The target was a bacterial non-canonical purine NTP pyrophosphatase of the RdgB/HAM1 family, a group of enzymes that clear abnormal purine nucleotides from the cell. Its binding site combined a largely hydrophobic, aromatic-rich surface with a more polar loop.

Target sequence: MSLHFVTGNKNKLREAEKIIGISLVSSDFNLIEIQDRDVKKIAEHKVREAWGMAHEPVFVWDQAVYMDCLNGFPGPLIKWFWEQVTLEKMCQIANYFDNHAITTETALAYFDGKEIKTFTARREGTMPQAPRGDKGWGWDAIFIPAGSAKTYAEMDEDEMLQHRTHRVTLEKLRDYLKAITL

The starting design was a 66-residue minibinder with two helices: GEEEEKEKKLKEIIAEQNKLKAEFIQDLQDLKAKGLSNPDWIKQLVKIVEKTDAAFLKTIIEKDAL

Folding the sequences together gives this model.
Amino acid sequence: MSLHFVTGNKNKLREAEKIIGISLVSSDFNLIEIQDRDVKKIAEHKVREAWGMAHEPVFVWDQAVYMDCLNGFPGPLIKWFWEQVTLEKMCQIANYFDNHAITTETALAYFDGKEIKTFTARREGTMPQAPRGDKGWGWDAIFIPAGSAKTYAEMDEDEMLQHRTHRVTLEKLRDYLKAITL
Amino acid sequence: GEEEEKEKKLKEIIAEQNKLKAEFIQDLQDLKAKGLSNPDWIKQLVKIVEKTDAAFLKTIIEKDAL
């Protein structure tokens, strides 16, 4: 069985292969993106587009980051937000409102040509007063997952994986795939 | 046919969403260019956020009506 993962991010690919325990076919398709407040709907649309390109079992995921002080914004717009505003300014916003509550969510959508299966996971956390750490990628330096005093960017790879929401969704996919292959 | 019309409308909505995303990015770049000397940059950011959310909500409602 050939399983496709649509990503251009080598860090995401490496983590997915480690968790699922098989090699993946990496694809960097130019997919049509929609916007929605619900990251699950975005992932489901994306996997349907990916199926149209690959015609093989395929999964994608998308992430949202919800800042409580901005009533859940940016949500799925997190990448464009931190790239324009910077991580430092995001922390300054939380400081200004004196509200550092933050949540991340991953939606992973799998499609084998019959029916889409979607797995989700959420993690609550706290924004630091300024970005901390130099590991990981993206917004990792501004997210302290519940149960830790460190940002993701302050964790080594093994510790980081313990707290990742996409790890949870990948494990759900792995368990689902095991259940349907027998 | 009806499926071709729905697909055409969806493509138009996605194009509108891409346009709104580009406007959002431009608004943030314009705000950033004003620098830290802008005394109300957080208030201006909140206005940009509110405008963007309202505009995307409209496209989400249109999409869900398909």

On the target, the aromatic surface included Phe73, Trp80, Phe81, Tyr96 and Phe97, while the loop ran from Ile32 to Arg37. Each variant carried one change and was compared with the incumbent, the best design up to that point. None of these binders was made or assayed, so all structures and effects on binding are predictions.

## Variant 1: I42V

I42V, in the binder's second helix, gave a predicted gain and became the incumbent. Isoleucine had packed against the target's Tyr96 and Phe97, whereas valine, one carbon smaller, reached only Tyr96. Elsewhere, binder Phe24 met target Phe81 and binder Ile60 met target Arg37. The smaller hydrophobic group may have let the helices settle more closely.

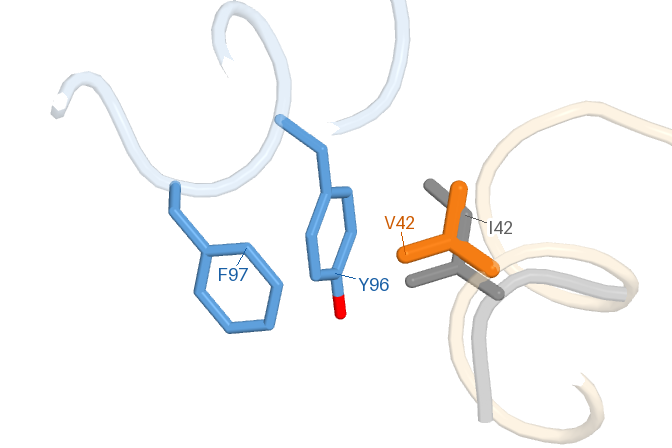
I42V beside target Tyr96 and Phe97, with the old side chain in gray, the new one in orange and target residues in blue. Throughout, dashed lines are the polar contacts of just the one model drawn; the text counts only contacts that most of the models share.

## Variant 2: F24V

With F24V, in the first helix, the modelled interaction became far weaker, and the change was dropped. Phenylalanine had rested against the target's Phe73 and Phe81. The valine variant could not be placed on the target with confidence, suggesting that the large ring helped anchor the binder.

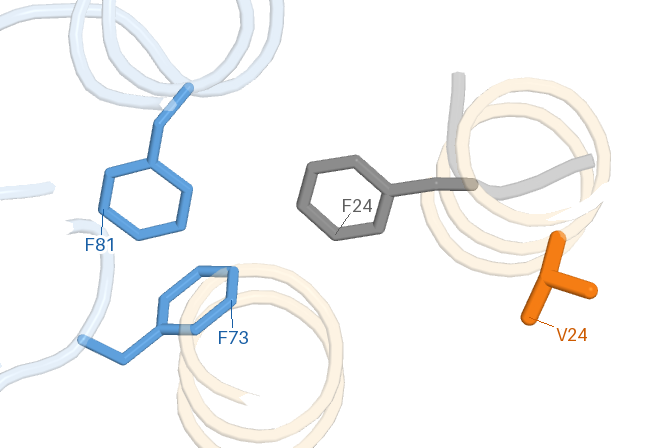
F24V laid onto the earlier design's pose, with target Phe73 and Phe81.

## Variant 3: I60N

The second-helix change I60N outperformed the incumbent in silico and was carried forward alongside I42V. Isoleucine had lain against the target's charged Asp36 and Arg37. Asparagine stayed against Asp36 and hydrogen-bonded to the backbone of target Gln35, so an amide probably suited this polar loop better. Binder Val42 also reached target Phe97, and binder Thr52 touched target Phe73, although binder Leu57 left Arg37.

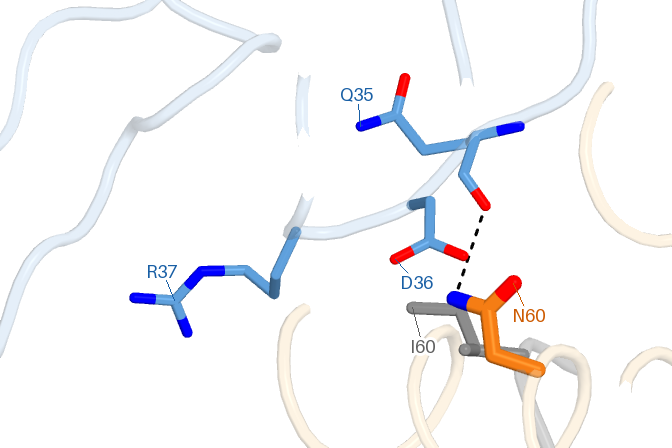
I60N with target Gln35, Asp36 and Arg37.

## Variant 4: F24V

Tried on the design containing Val42 and Asn60, F24V produced a large predicted loss and was discarded. The ring had touched the target's Phe73, Leu77 and Phe81, but valine contacted only Trp80. Binder Leu45 also lost target Phe81, and binder Asp53 lost Phe73. Valine seemed too small to fill the hydrophobic cluster and support the packing around it.

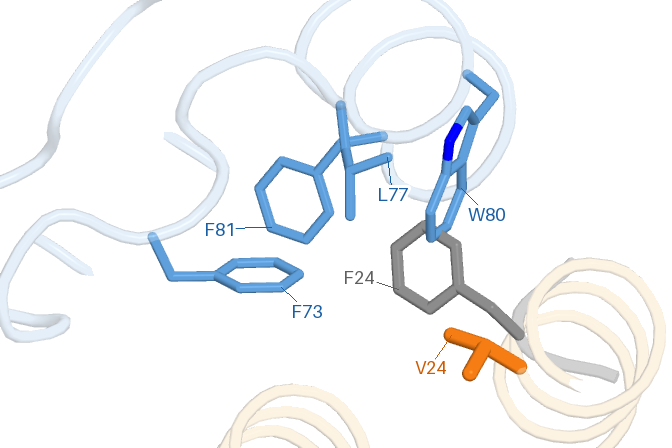
F24V with target Phe73, Leu77, Trp80 and Phe81.

## Variant 5: Q29K

Q29K, in the first helix, was predicted to be neutral, so glutamine stayed. It had both packed against and hydrogen-bonded to the target's Gln84, while lysine kept only the packing. That hydrogen bond apparently added little, as often happens when water can offer an equally good partner.

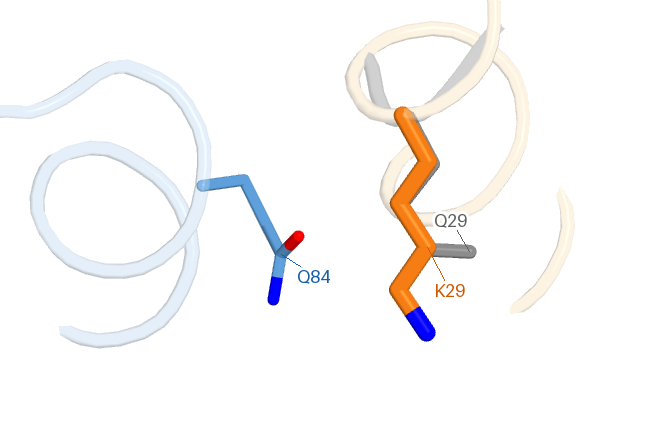
Q29K next to target Gln84.

## Variant 6: K63F

Near the end of the second helix, K63F left the modelled interaction about as strong as before and was not adopted. Lysine had touched the target's Ile34 and formed a salt bridge with its Asp36. Phenylalanine gave up the charge pair but packed against Ile34 and target His45, a trade that may have roughly balanced.

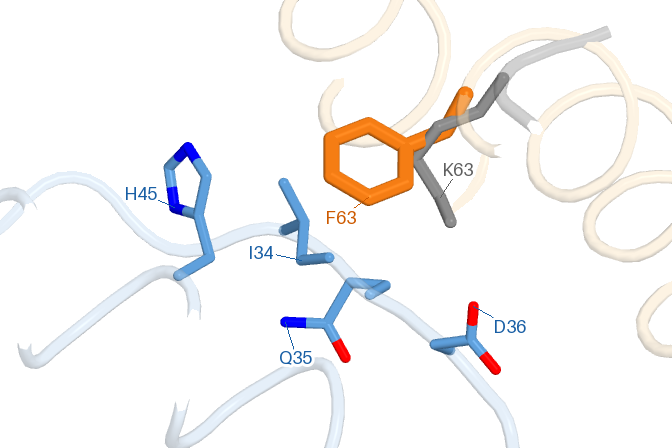
K63F with target Ile34, Gln35, Asp36 and His45.

## Variant 7: I14Y

The I14Y variant, altered in the first helix, was inferior by the score and was set aside. Isoleucine had packed with the target's Ile32 and Ile34. Tyrosine kept Ile34 and hydrogen-bonded to target His45, but lost Ile32. Binder Asn60 and Lys63 also lost contacts with the target loop, so the bulkier ring may have disturbed the fit more than its new bond could repay.

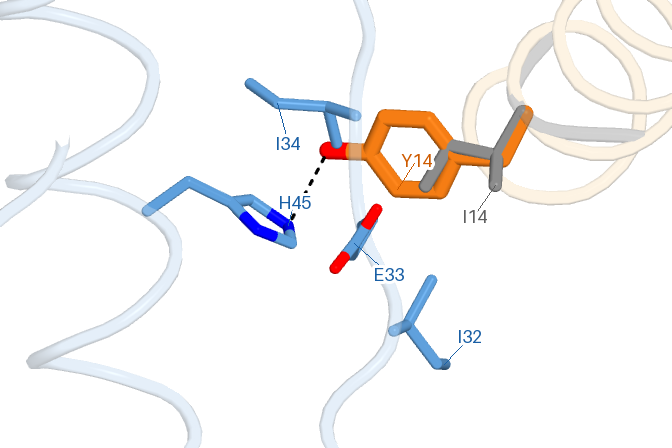
I14Y with target Ile32, Glu33, Ile34 and His45.

## Variant 8: L28M

L28M made no appreciable difference in silico, and the first helix kept its leucine. That side chain had packed against the target's Gln84 and Val85, which methionine only grazed. Binder Gln29 and Asn60 lost their hydrogen bonds to the target, but binder Phe24 gained contact with target Trp80 and Gln84, perhaps compensating.

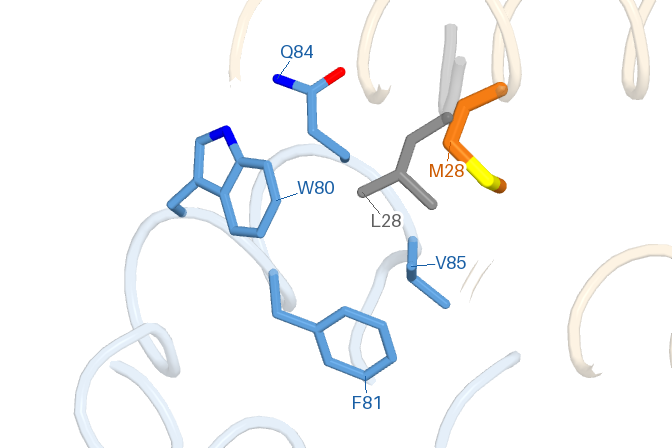
L28M with target Trp80, Phe81, Gln84 and Val85.

## Variant 9: V42Q

V42Q was predicted to be deleterious, and valine was retained. Valine now touched the target's Tyr96 and Phe97, while glutamine touched only Tyr96. Losing Phe97 was unlikely to be the whole reason, since the beneficial I42V had initially done the same. More plausibly, a polar amide was poorly suited to this aromatic patch.

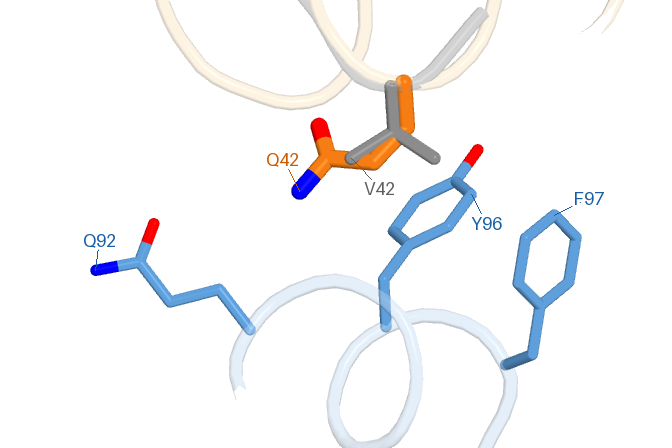
V42Q with target Gln92, Tyr96 and Phe97.

## Variant 10: F24M

F24M underperformed the incumbent by a wide margin in silico and was rejected. Phenylalanine had sat among the target's Phe73, Leu77 and Phe81, but with methionine no reliable binding arrangement emerged. Methionine is hydrophobic and fairly large, so this result and those for valine pointed to a need for the ring's flat, rigid shape.

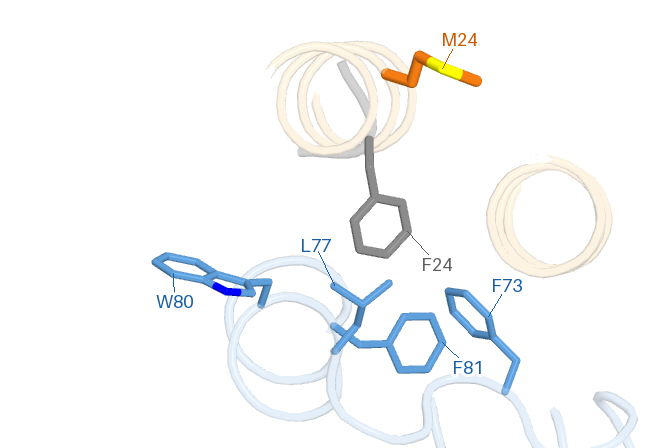
F24M laid onto the earlier design's pose, with target Phe73, Leu77, Trp80 and Phe81.

## Variant 11: W41F

With W41F, in the second helix, the modelled interaction grew stronger, and the change joined I42V and I60N in the incumbent. Tryptophan had contacted the target's Val85, Lys89 and Ile93. Phenylalanine touched only Lys89, while the neighboring binder Val42 gained Ile93. The smaller ring may have made room for its neighbor, though the contacts alone did not clearly explain the gain.

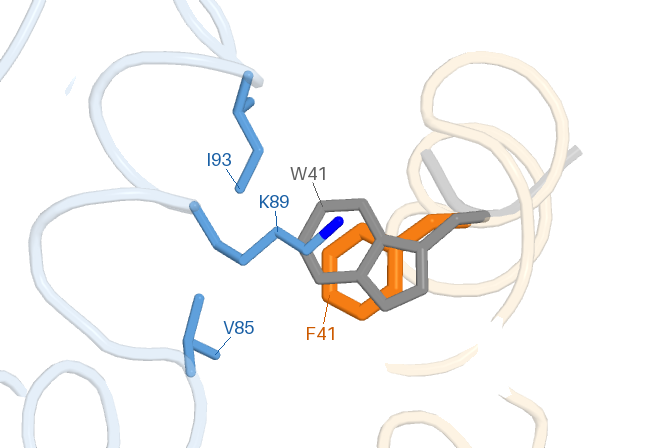
W41F with target Val85, Lys89 and Ile93.

## Variant 12: P39D

The predicted effect of P39D, near the start of the second helix, was neutral, and proline remained. Both residues packed against the target's Tyr96, and no other contacts shifted. Proline and aspartate are each common in a helix's first turn, which may explain why such different side chains were tolerated.

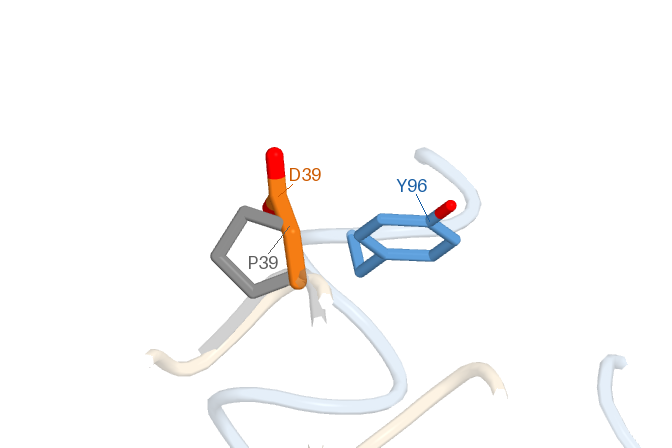
P39D beside target Tyr96.

## Variant 13: V49W

A large predicted loss followed V49W, midway along the second helix, so it was not kept. Valine and tryptophan both packed against the target's Phe73. However, binder Leu45 lost target Ile93, while binder Asn38 gained a hydrogen bond to target Lys89. These shifts suggested that the much larger side chain had pushed the helix out of place.

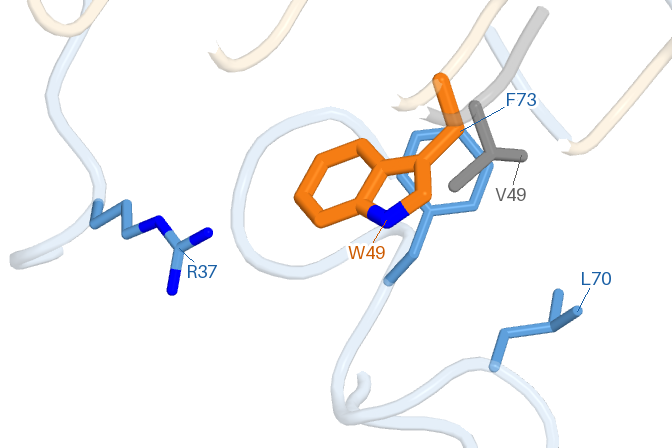
V49W with target Arg37, Leu70 and Phe73.

## Variant 14: F56I

F56I, farther along the second helix, was far inferior by the score and left the incumbent in place. Phenylalanine had spanned the target's Gln35 and Leu77, whereas isoleucine reached only Gln35. Binder Asn60 also lost its contacts with the target loop, and binder Lys63 left target Ile34. The ring probably linked the loop to the hydrophobic surface and steadied this end of the helix.

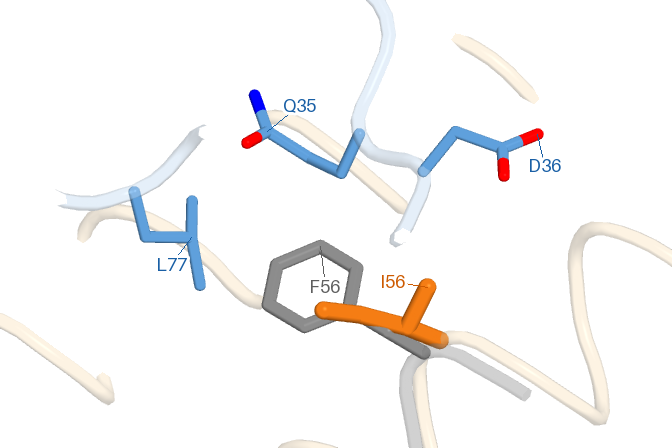
F56I with target Gln35, Asp36 and Leu77.

## Variant 15: Q17N

In the first helix, Q17N was predicted to be strongly deleterious and was dropped. Like glutamine, asparagine packed against the target's Gln35 and hydrogen-bonded to its backbone. Yet binder Ile14 lost target Ile32, and binder Asn60 lost its own bond to Gln35. The shorter side chain may have kept its bond at the expense of neighboring contacts, although these differences hardly explained so large a loss.

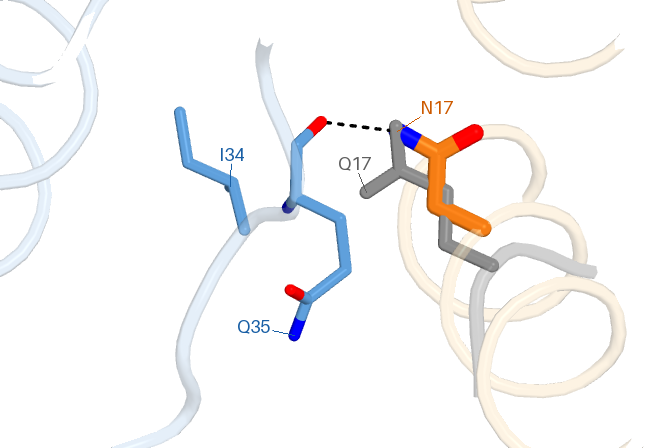
Q17N with target Ile34 and Gln35.

## Variant 16: N38H

N38H, at the start of the second helix, underperformed in silico and was not carried forward. Asparagine had packed against the target's Gln92. Histidine did so too, adding a hydrogen bond to the Gln92 backbone and contact with target Tyr96, but binder Val42 lost target Ile93. The new contacts may have cost better packing nearby, or histidine may have capped the helix less well.

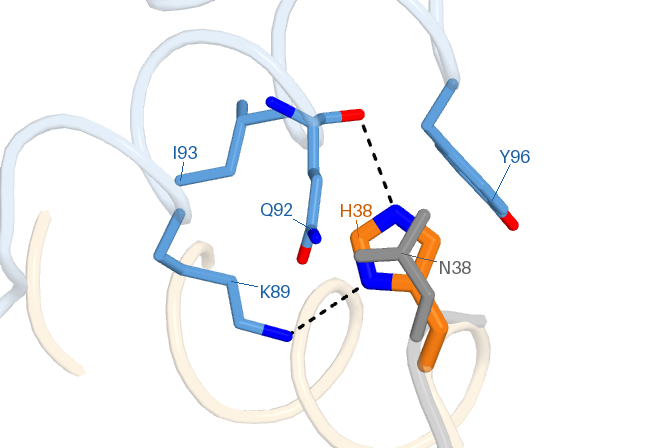
N38H with target Lys89, Gln92, Ile93 and Tyr96.

## Variant 17: Q17S

The modelled interaction weakened with Q17S, so glutamine was kept. Serine preserved the packing and backbone hydrogen bond with target Gln35, but binder Ile14 again lost target Ile32, and binder Asn60 left the target loop. Binder Asn18 formed new hydrogen bonds to target Glu33 and Gln35, possibly explaining why the loss was milder than with asparagine. Both results suggested that glutamine's length mattered.

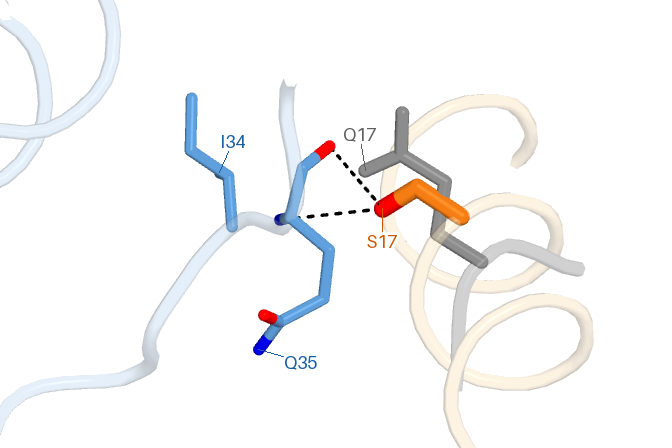
Q17S with target Ile34 and Gln35.

## Variant 18: K21Y

K21Y, in the first helix, brought a steep predicted loss and was discarded. Lysine and tyrosine each packed against the target's Trp80. With tyrosine, however, binder Phe24 lost target Phe73 and Leu77, and binder Leu28 lost target Phe81, while binder Lys32 and Asn38 formed new hydrogen bonds to the target. The stiff ring probably displaced the helix from the hydrophobic cluster.

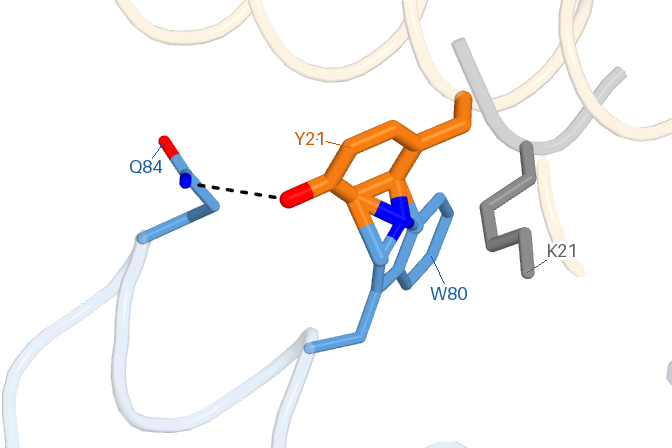
K21Y with target Trp80 and Gln84.

## The resulting design

The best design combined I42V, I60N and W41F. It was far superior to the start by the score, and its interface was predicted with confidence.

Final sequence: GEEEEKEKKLKEIIAEQNKLKAEFIQDLQDLKAKGLSNPDFVKQLVKIVEKTDAAFLKTNIEKDAL

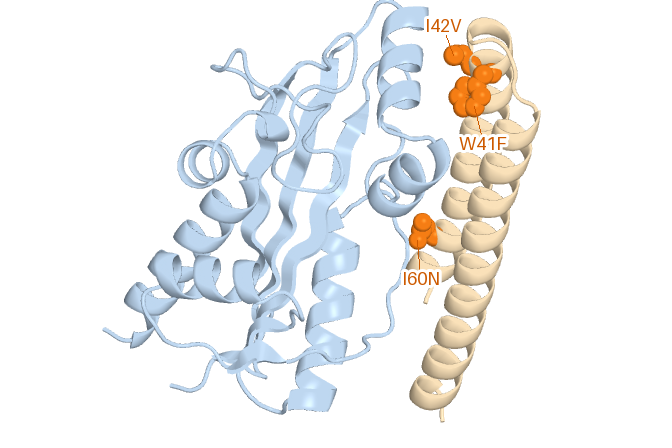
The whole final complex, with the target in pale blue, the binder in pale orange and side chains differing from the start as orange spheres.

## What the target favored

The predictions favored phenylalanine at binder position 24, against the target's Phe73, Leu77 and Phe81, and at position 56, bridging its Gln35 and Leu77. The non-aromatic replacements tried at these apparent anchors all brought large predicted losses. Along the target loop, the models preferred isoleucine at binder position 14, a long amide at 17 and asparagine at 60, with the latter two bonding to the Gln35 backbone.

Around the target's Lys89, Ile93, Tyr96 and Phe97, modest size was favored: phenylalanine over tryptophan at binder position 41, and a small hydrophobic valine at 42. Binder positions 28, 29, 39 and 63 tolerated the alternatives tried.

The predictions argued against larger rings at binder positions 14, 21, 38 and 49, shorter side chains at 17, and a polar amide at 42. In these models, an added hydrogen bond seldom paid off when existing hydrophobic packing was lost along with it.